# Side-chain replacements in a minibinder for a Cro/C1-type HTH protein

The target is the Cro/C1-type HTH DNA-binding domain-containing protein from Filimonas zeae.

Target sequence: MITEPPFSTAKKLIDSGHIQNIKDLLDTVPKTRLARAMKTAPERFNKLIENPPLFTFEDAYKIADLIGVDERTLVLIIHEEKVRQQQFKEKAQKTKTKK

Starting binder sequence: SKELKRQFDKIQRTLRRIMDKVDEENGPVEILRKPVKKIRKARIAYENADLGGAEEFIREARKDIKRLRREVKANQ

Modelled complex:
């Protein structure tokens, strides 16, 4: 359960469908605030963000608890971040192949 | 561009401060909907190298945030 911003704000935006992936979450919760609250080194947290499959279930449970949402919701948000990054990679690849 | 990233970062920080205030005062989350949506669109446009689109969304977000700041102040 979270009762203070920015985590309580993130909960409301998740519940309303405005946060669907980790990038959306970071628009509301500064990266350093989230890493600190998770007690995760900034370097490790950067690696997790850049490669979502590296998130452990424990990482997801910590974030879900900090925000006050169901852990399954957080697992989905992490999965959607993986999807987002793959789609971005595919678009960047198409742009690169233009003469 | 560097200038566009600076504008985005500034508006994002401003929006976060306002969101914190709205939350602290138990305000309705729906007043945040428009600026939150515009910031997301600006980020997506910027990430897709659509700098014109990003600039447009940032400008619209700034208008929404200015209105929101007045509403938040009026409730204090």
């Amino acid at each position: 359960m979270i009762t203070e911003p920015p985590f309580s704000t993130a909960k409301k935006l998740i519940d309303s469908g405005h946060i669907q992936n980790i990038k959306d979450l970071l628009d509301t919760v500064p990266k350093t605030r989230l890493a600190r609250a998770m007690k995760t080194a900034p370097e490790r947290f950067n690696k997790l963000i850049e490669n979502p499959p590296l998130f452990t279930f424990e990482d997801a449970y910590k974030i879900a608890d900090l925000i006050g949402v169901d852990e399954r919701t957080l697992v989905l948000i992490i999965h959607e971040e993986k999807v987002r990054q793959q789609q971005f990679k595919e678009k960047a690849q198409k742009t690169k192949t233009k003469k | 561009s560097k200038e566009l990233k600076r504008q985005f970062d500034k508006i994002q920080r401003t929006l976060r401060r306002i969101m914190d205030k709205v939350d602290e005062e138990n305000g309705p989350v729906e007043i945040l909907r428009k600026p939150v949506k515009k910031i997301r669109k600006a980020r997506i446009a910027y990430e897709n190298a659509d700098l014109g689109g990003a600039e447009e969304f940032i400008r619209e977000a700034r208008k929404d945030i200015k209105r929101l700041r007045r509403e938040v102040k009026a409730n204090q």

All structures and outcomes here are computed rather than measured, so every statement about binding is a prediction.

## Step 1: V29I

Binder V29, in helix 2, rests against target K12. Compared with the starting design, which is the first reference, isoleucine is computed to be favorable. I29 touches the same lysine, so the contacts do not explain the gain, though an extra methylene may fit more snugly. V29I enters the reference.

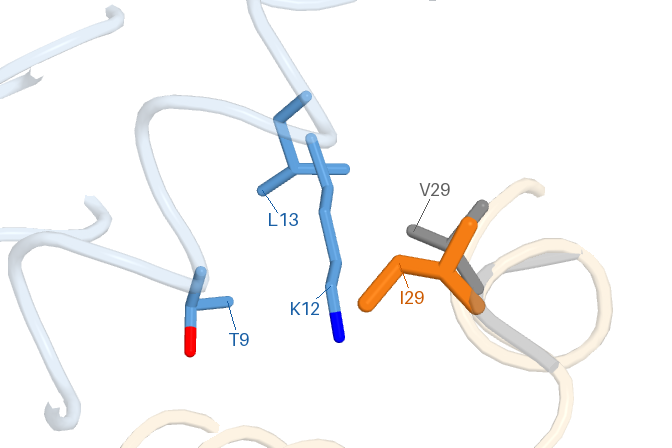
V29I near target T9, K12 and L13, with the old side chain gray, the new one orange and target residues blue. Dashes in these pictures mark polar contacts in a single prediction; the discussion ignores those that don't recur across predictions.

## Step 2: R43E

In binder helix 2, R43 forms salt bridges with target D24 and D27, leans on K23 and lies near the like-charged R84. Glutamate is computed to be strongly unfavorable, and the reference stays. The variant has no reliable bound position. Reversing the charge probably turns attraction to two aspartates into repulsion.

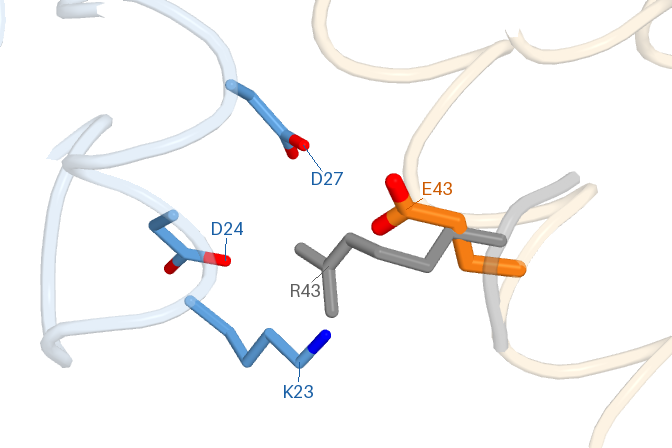
R43E overlaid on the reference pose, with target K23, D24 and D27.

## Step 3: R43L

Leucine takes the place of the same binder arginine, which bridges target D24 and D27. This replacement is computed to be highly unfavorable and is dropped. Again the binder cannot be placed with confidence. Since leucine brings no repelling charge, the missing salt bridges are the likely cost common to both variants.

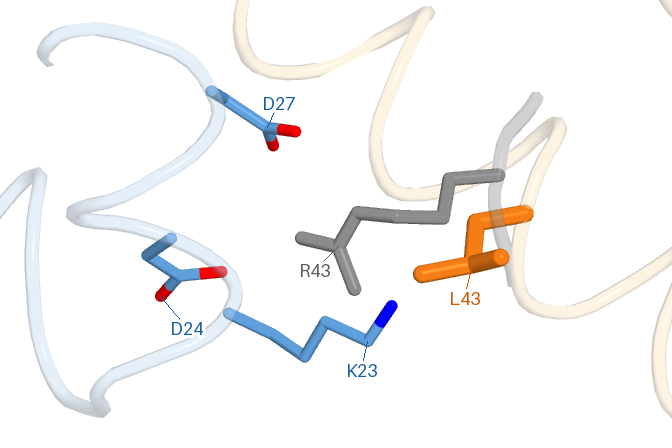
R43L overlaid on the reference pose, with target K23, D24 and D27.

## Step 4: D23R

Binder D23, in helix 1, nestles against target P5, S8 and T9. It hydrogen bonds to S8 and to both the side chain and backbone of T9, and pairs with K12. Arginine is computed to be very unfavorable, so D23 stays. No dependable pose emerges, plausibly because a long cation cannot accept these hydrogen bonds and would face a lysine.

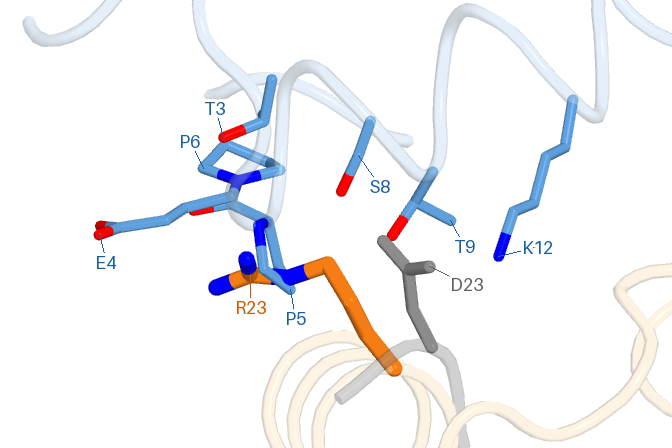
D23R overlaid on the reference pose, with target residues including P5, S8, T9 and K12.

## Step 5: E47M

E47, in binder helix 2, makes salt bridges to target K23 and R84 and touches F88. The change to methionine is computed to be strongly unfavorable and is not kept. Its binding geometry is uncertain. Methionine could in principle lie against the phenyl ring, but it cannot pair with either positive residue, which probably matters more.

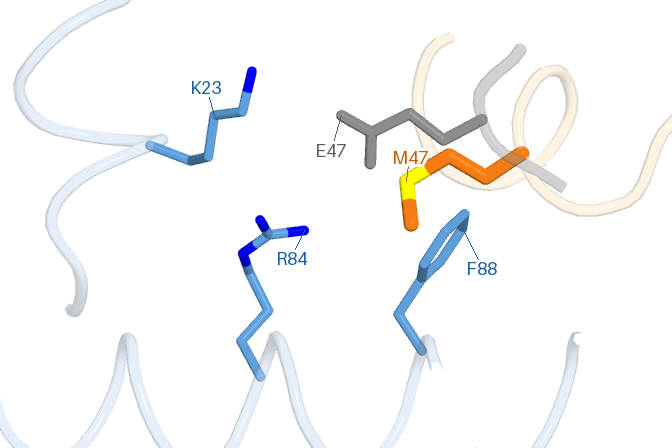
E47M overlaid on the reference pose, with target K23, R84 and F88.

## Step 6: E47D

Aspartate shortens the binder glutamate that reaches target K23, R84 and F88. It is computed to be unfavorable by a wide margin, leaving the reference unchanged. The model settles on no trustworthy arrangement. The charge is preserved, so the carboxylate seems to need the full length of glutamate to meet its partners.

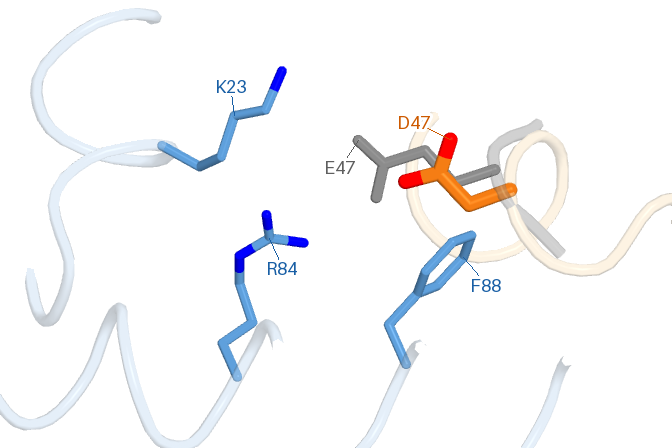
E47D overlaid on the reference pose, with target K23, R84 and F88.

## Step 7: R16Q

From binder helix 1, R16 hydrogen bonds to the backbone of target L26 and D27 and lies against P30. Glutamine is computed to be unfavorable, and R16 remains. The variant's placement is too uncertain to assign contacts. A shorter, neutral amide is probably a poor substitute for a guanidinium group that can donate to two backbone carbonyls at once.

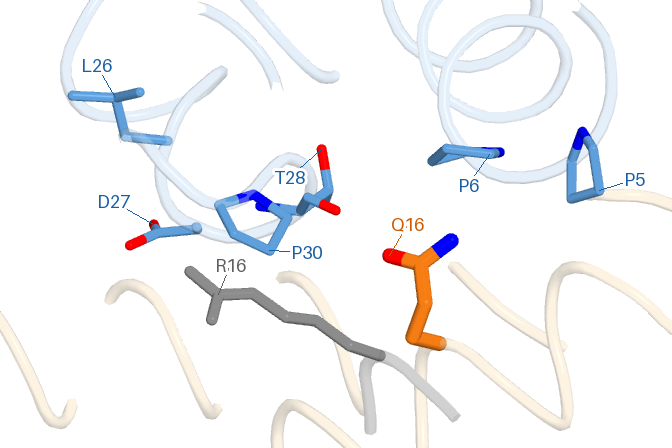
R16Q with nearby target residues, including L26, D27, T28 and P30.

## Step 8: M19F

Binder M19, in helix 1, sits against target T9 and T28. Phenylalanine here is computed to be highly unfavorable and is set aside. With no credible pose, the cause is open. One possibility is that a flexible methionine adapts to the space by the two threonines while a rigid ring crowds it.

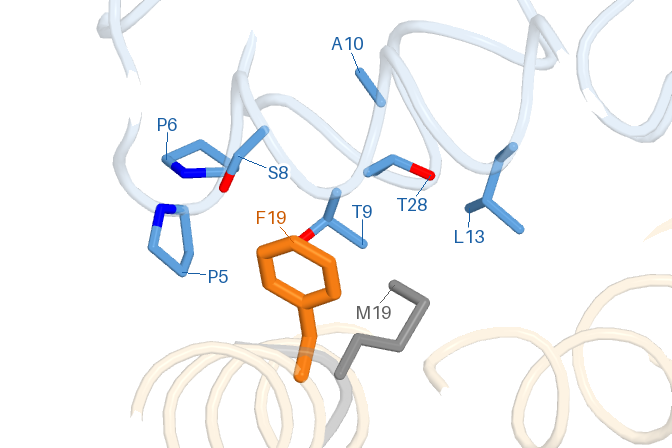
M19F overlaid on the reference pose, with target residues including T9, L13 and T28.

## Step 9: D23E

Glutamate lengthens binder D23, which hydrogen bonds to target S8 and T9, touches P5 and pairs with K12. The replacement is computed to be strongly unfavorable, so the reference holds. The complex is no longer modeled with confidence. Taken with D23R, this suggests that the site needs a short acid, and that one more methylene pushes the carboxylate out of position.

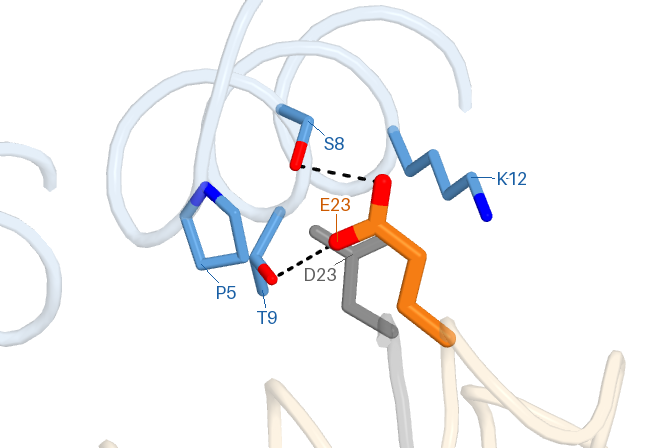
D23E with target P5, S8, T9 and K12.

## Step 10: Q12R

Q12, in binder helix 1, makes a hydrogen bond to target D27. Arginine is computed to be strongly favorable. R12 lies along D27 and forms a salt bridge with it, and exchanging a neutral hydrogen bond for a charged pair likely accounts for the gain. The reference now carries V29I+Q12R.

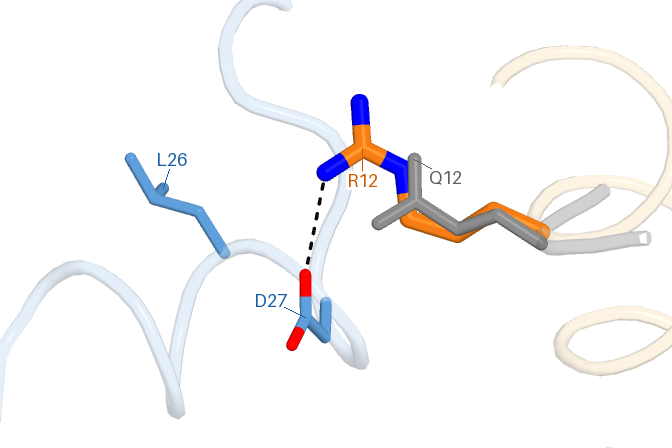
Q12R with target L26 and D27.

## Step 11: V36L

Binder V36, in helix 2, only grazes target L13. The move to leucine is computed to be favorable. L36 makes firm contact with L13, while binder I29 also gains contact with L13 and binder E30 hydrogen bonds to target H18. The longer side chain seems to close a gap in a small hydrophobic cluster. The reference becomes V29I+Q12R+V36L.

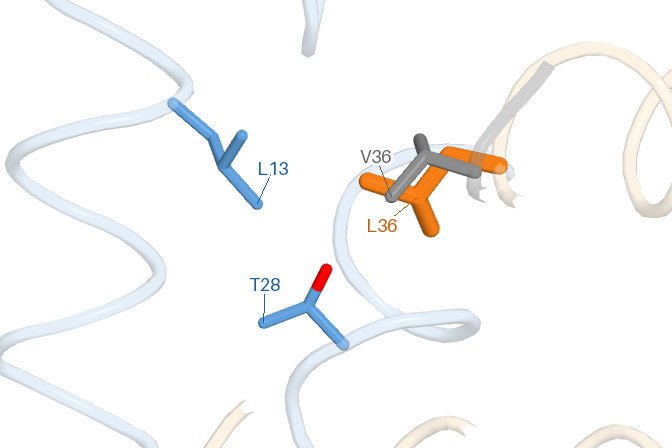
V36L with target L13 and T28.

## Step 12: R16F

Phenylalanine replaces binder R16, which touches target P30 and hydrogen bonds to the L26 and D27 backbone. It is computed to be very unfavorable and is not carried forward.

F16 spreads over target D27, T28, V29 and P30 but cannot donate those hydrogen bonds. Binder R12 shifts to the target L26 backbone and gives up its D27 salt bridge, and binder D23 leaves target P5. Binder R33 and L36 gain contacts with target S16 and H18, respectively, yet the added surface apparently cannot repay the lost polar bonds.

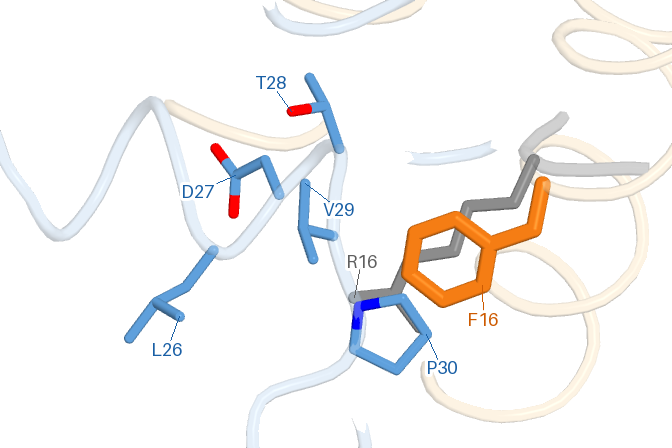
R16F with target L26, D27, T28, V29 and P30.

## Step 13: R40K

R40, in binder helix 2, lies against target D24, forms a salt bridge with it and hydrogen bonds to the H18 backbone. Lysine is computed to be about neutral, and the reference keeps R40. K40 preserves the D24 contacts, while the H18 bond disappears and binder I39 loses touch with target D27. The positive charge by D24 appears to be what counts.

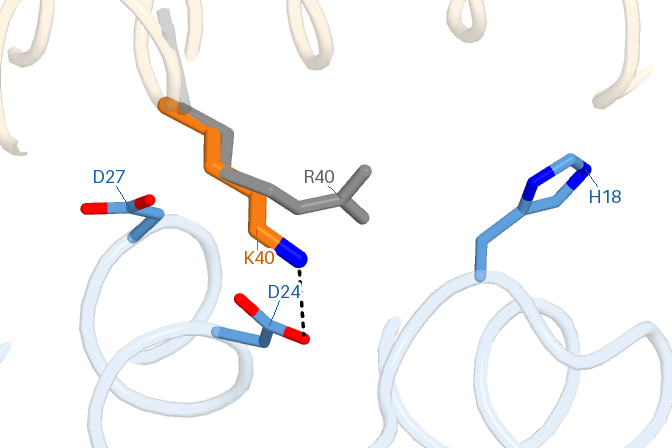
R40K with target H18, D24 and D27.

## Step 14: D20Y

In binder helix 1, D20 touches only target P5. Tyrosine is computed to be favorable.

Y20 covers target P5, P6 and T9 and hydrogen bonds to the T28 backbone. Binder D23 gains a backbone hydrogen bond to target K12, while the contacts from binder E30 to target H18 and binder I39 to target D27 lapse. Aromatic rings stack well on prolines, which probably suits this patch better than a small acid does. The reference is now V29I+Q12R+V36L+D20Y.

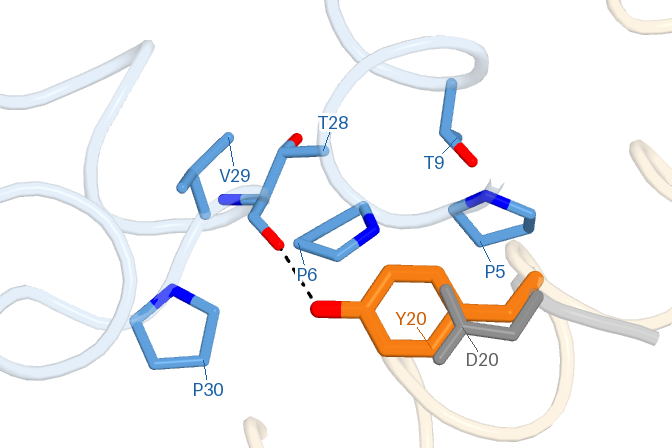
D20Y with target residues including P5, P6, T9 and T28.

## Step 15: Y20F

Phenylalanine removes the hydroxyl from binder Y20, which covers target P5, P6 and T9 and bonds to the T28 backbone. The change is computed to make little difference, so Y20 stays. F20 keeps all three packing contacts without the hydrogen bond. This points to the ring as the main source of the gain in step 14.

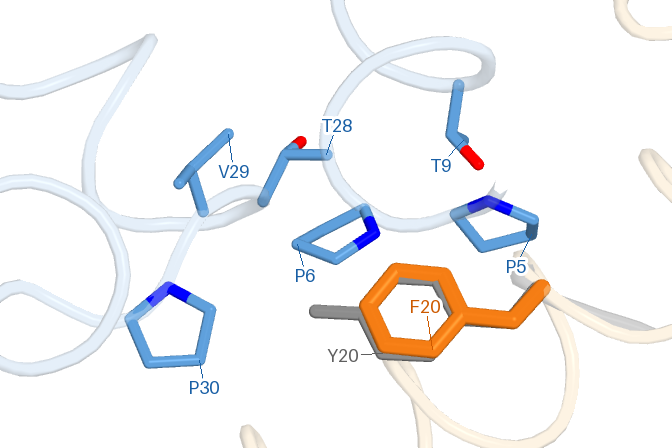
Y20F with target residues including P5, P6, T9 and T28.

## Step 16: R40L

In the current reference, binder R40 contacts the target through its salt bridge to D24. Leucine is computed to be strongly unfavorable and is discarded.

L40 hardly reaches D24. Binder E47 also loses its bridge to target K23, and binder N48 leaves target F88. A new contact between binder L36 and target H18 does not compensate, nor does binder R43 moving away from target R84. Since lysine is tolerated, the missing positive charge is the likely cause.

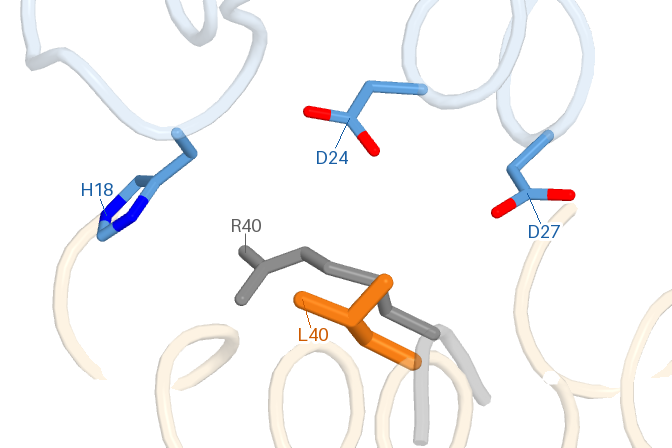
R40L with target H18, D24 and D27.

## Step 17: E47I

Isoleucine replaces binder E47, which here pairs with target K23 and R84. The result is computed to be unfavorable, and E47 is retained. I47 rests on target F88, and binder R43 is no longer near the like-charged R84, but both salt bridges are gone. All three replacements at this position fit a need for an acid with enough reach.

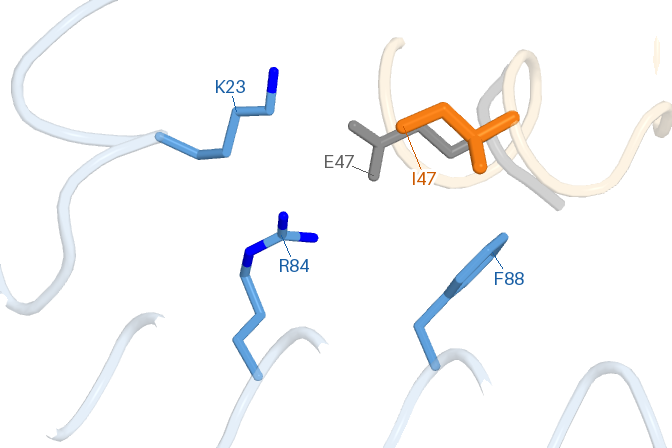
E47I with target K23, R84 and F88.

## Step 18: R12Y

Binder R12 lies along target D27 and forms a salt bridge with it. Tyrosine is computed to be unfavorable, so the reference stands.

Y12 still touches D27 and hydrogen bonds to it. Binder R40 picks up a bridge to target D27 and binder N26 bonds to target K12, while binder N48 leaves target F88. As with the original glutamine, a neutral hydrogen bond seems worth less here than a charged pair.

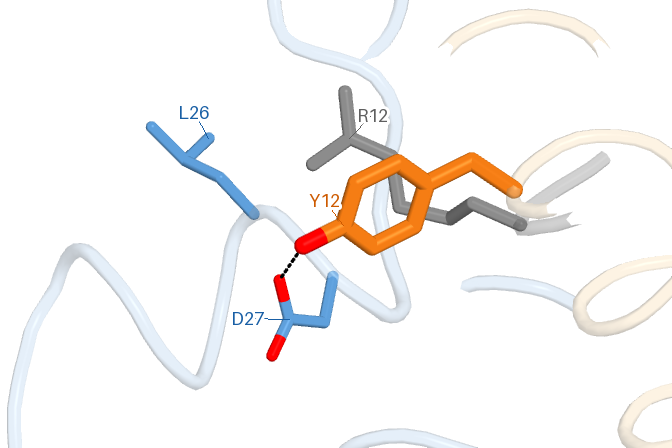
R12Y with target L26 and D27.

## Step 19: R12S

Serine takes the place of binder R12, the salt-bridge partner of target D27. It is computed to be unfavorable and is not adopted. S12 makes no persistent contact with the target, and binder N48 again loses target F88. Serine presumably lacks both the length and the charge to engage D27.

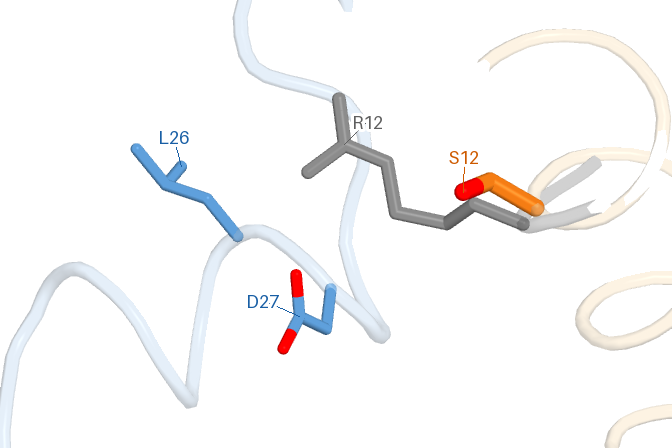
R12S with target L26 and D27.

## Final design and what the target favors

The best design carries Q12R+D20Y+V29I+V36L. It is computed to be strongly favorable relative to the start, and its interface is modeled with confidence.

Final binder sequence: SKELKRQFDKIRRTLRRIMYKVDEENGPIEILRKPLKKIRKARIAYENADLGGAEEFIREARKDIKRLRREVKANQ

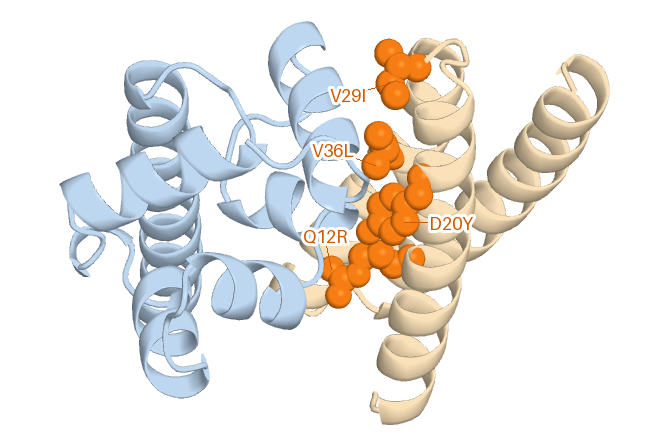
The final complex, with the target pale blue, the binder pale orange and the side chains that differ from the start as orange spheres.

The predictions favor positive charge facing target D24 and D27: arginine at binder positions 12 and 43, and arginine or lysine at 40. They also favor arginine at binder 16, where it donates hydrogen bonds to the target L26 and D27 backbone. Two binder acids appear to need a particular length, with aspartate at 23 for target S8, T9 and K12, and glutamate at 47 for target K23 and R84.

For packing, the predictions favor tyrosine or phenylalanine at binder 20, over target P5, P6 and T9. They prefer isoleucine at binder 29 and leucine at 36, around target K12 and L13, and methionine over phenylalanine at binder 19, beside target T28.

They argue against neutralizing or reversing the charged binder positions above, swapping aspartate and glutamate at 23 or 47, and placing a phenyl ring at 16 or 19. Added hydrophobic contact is predicted to help where it extends loose packing, but not where it costs a salt bridge or the backbone hydrogen bonds of binder R16.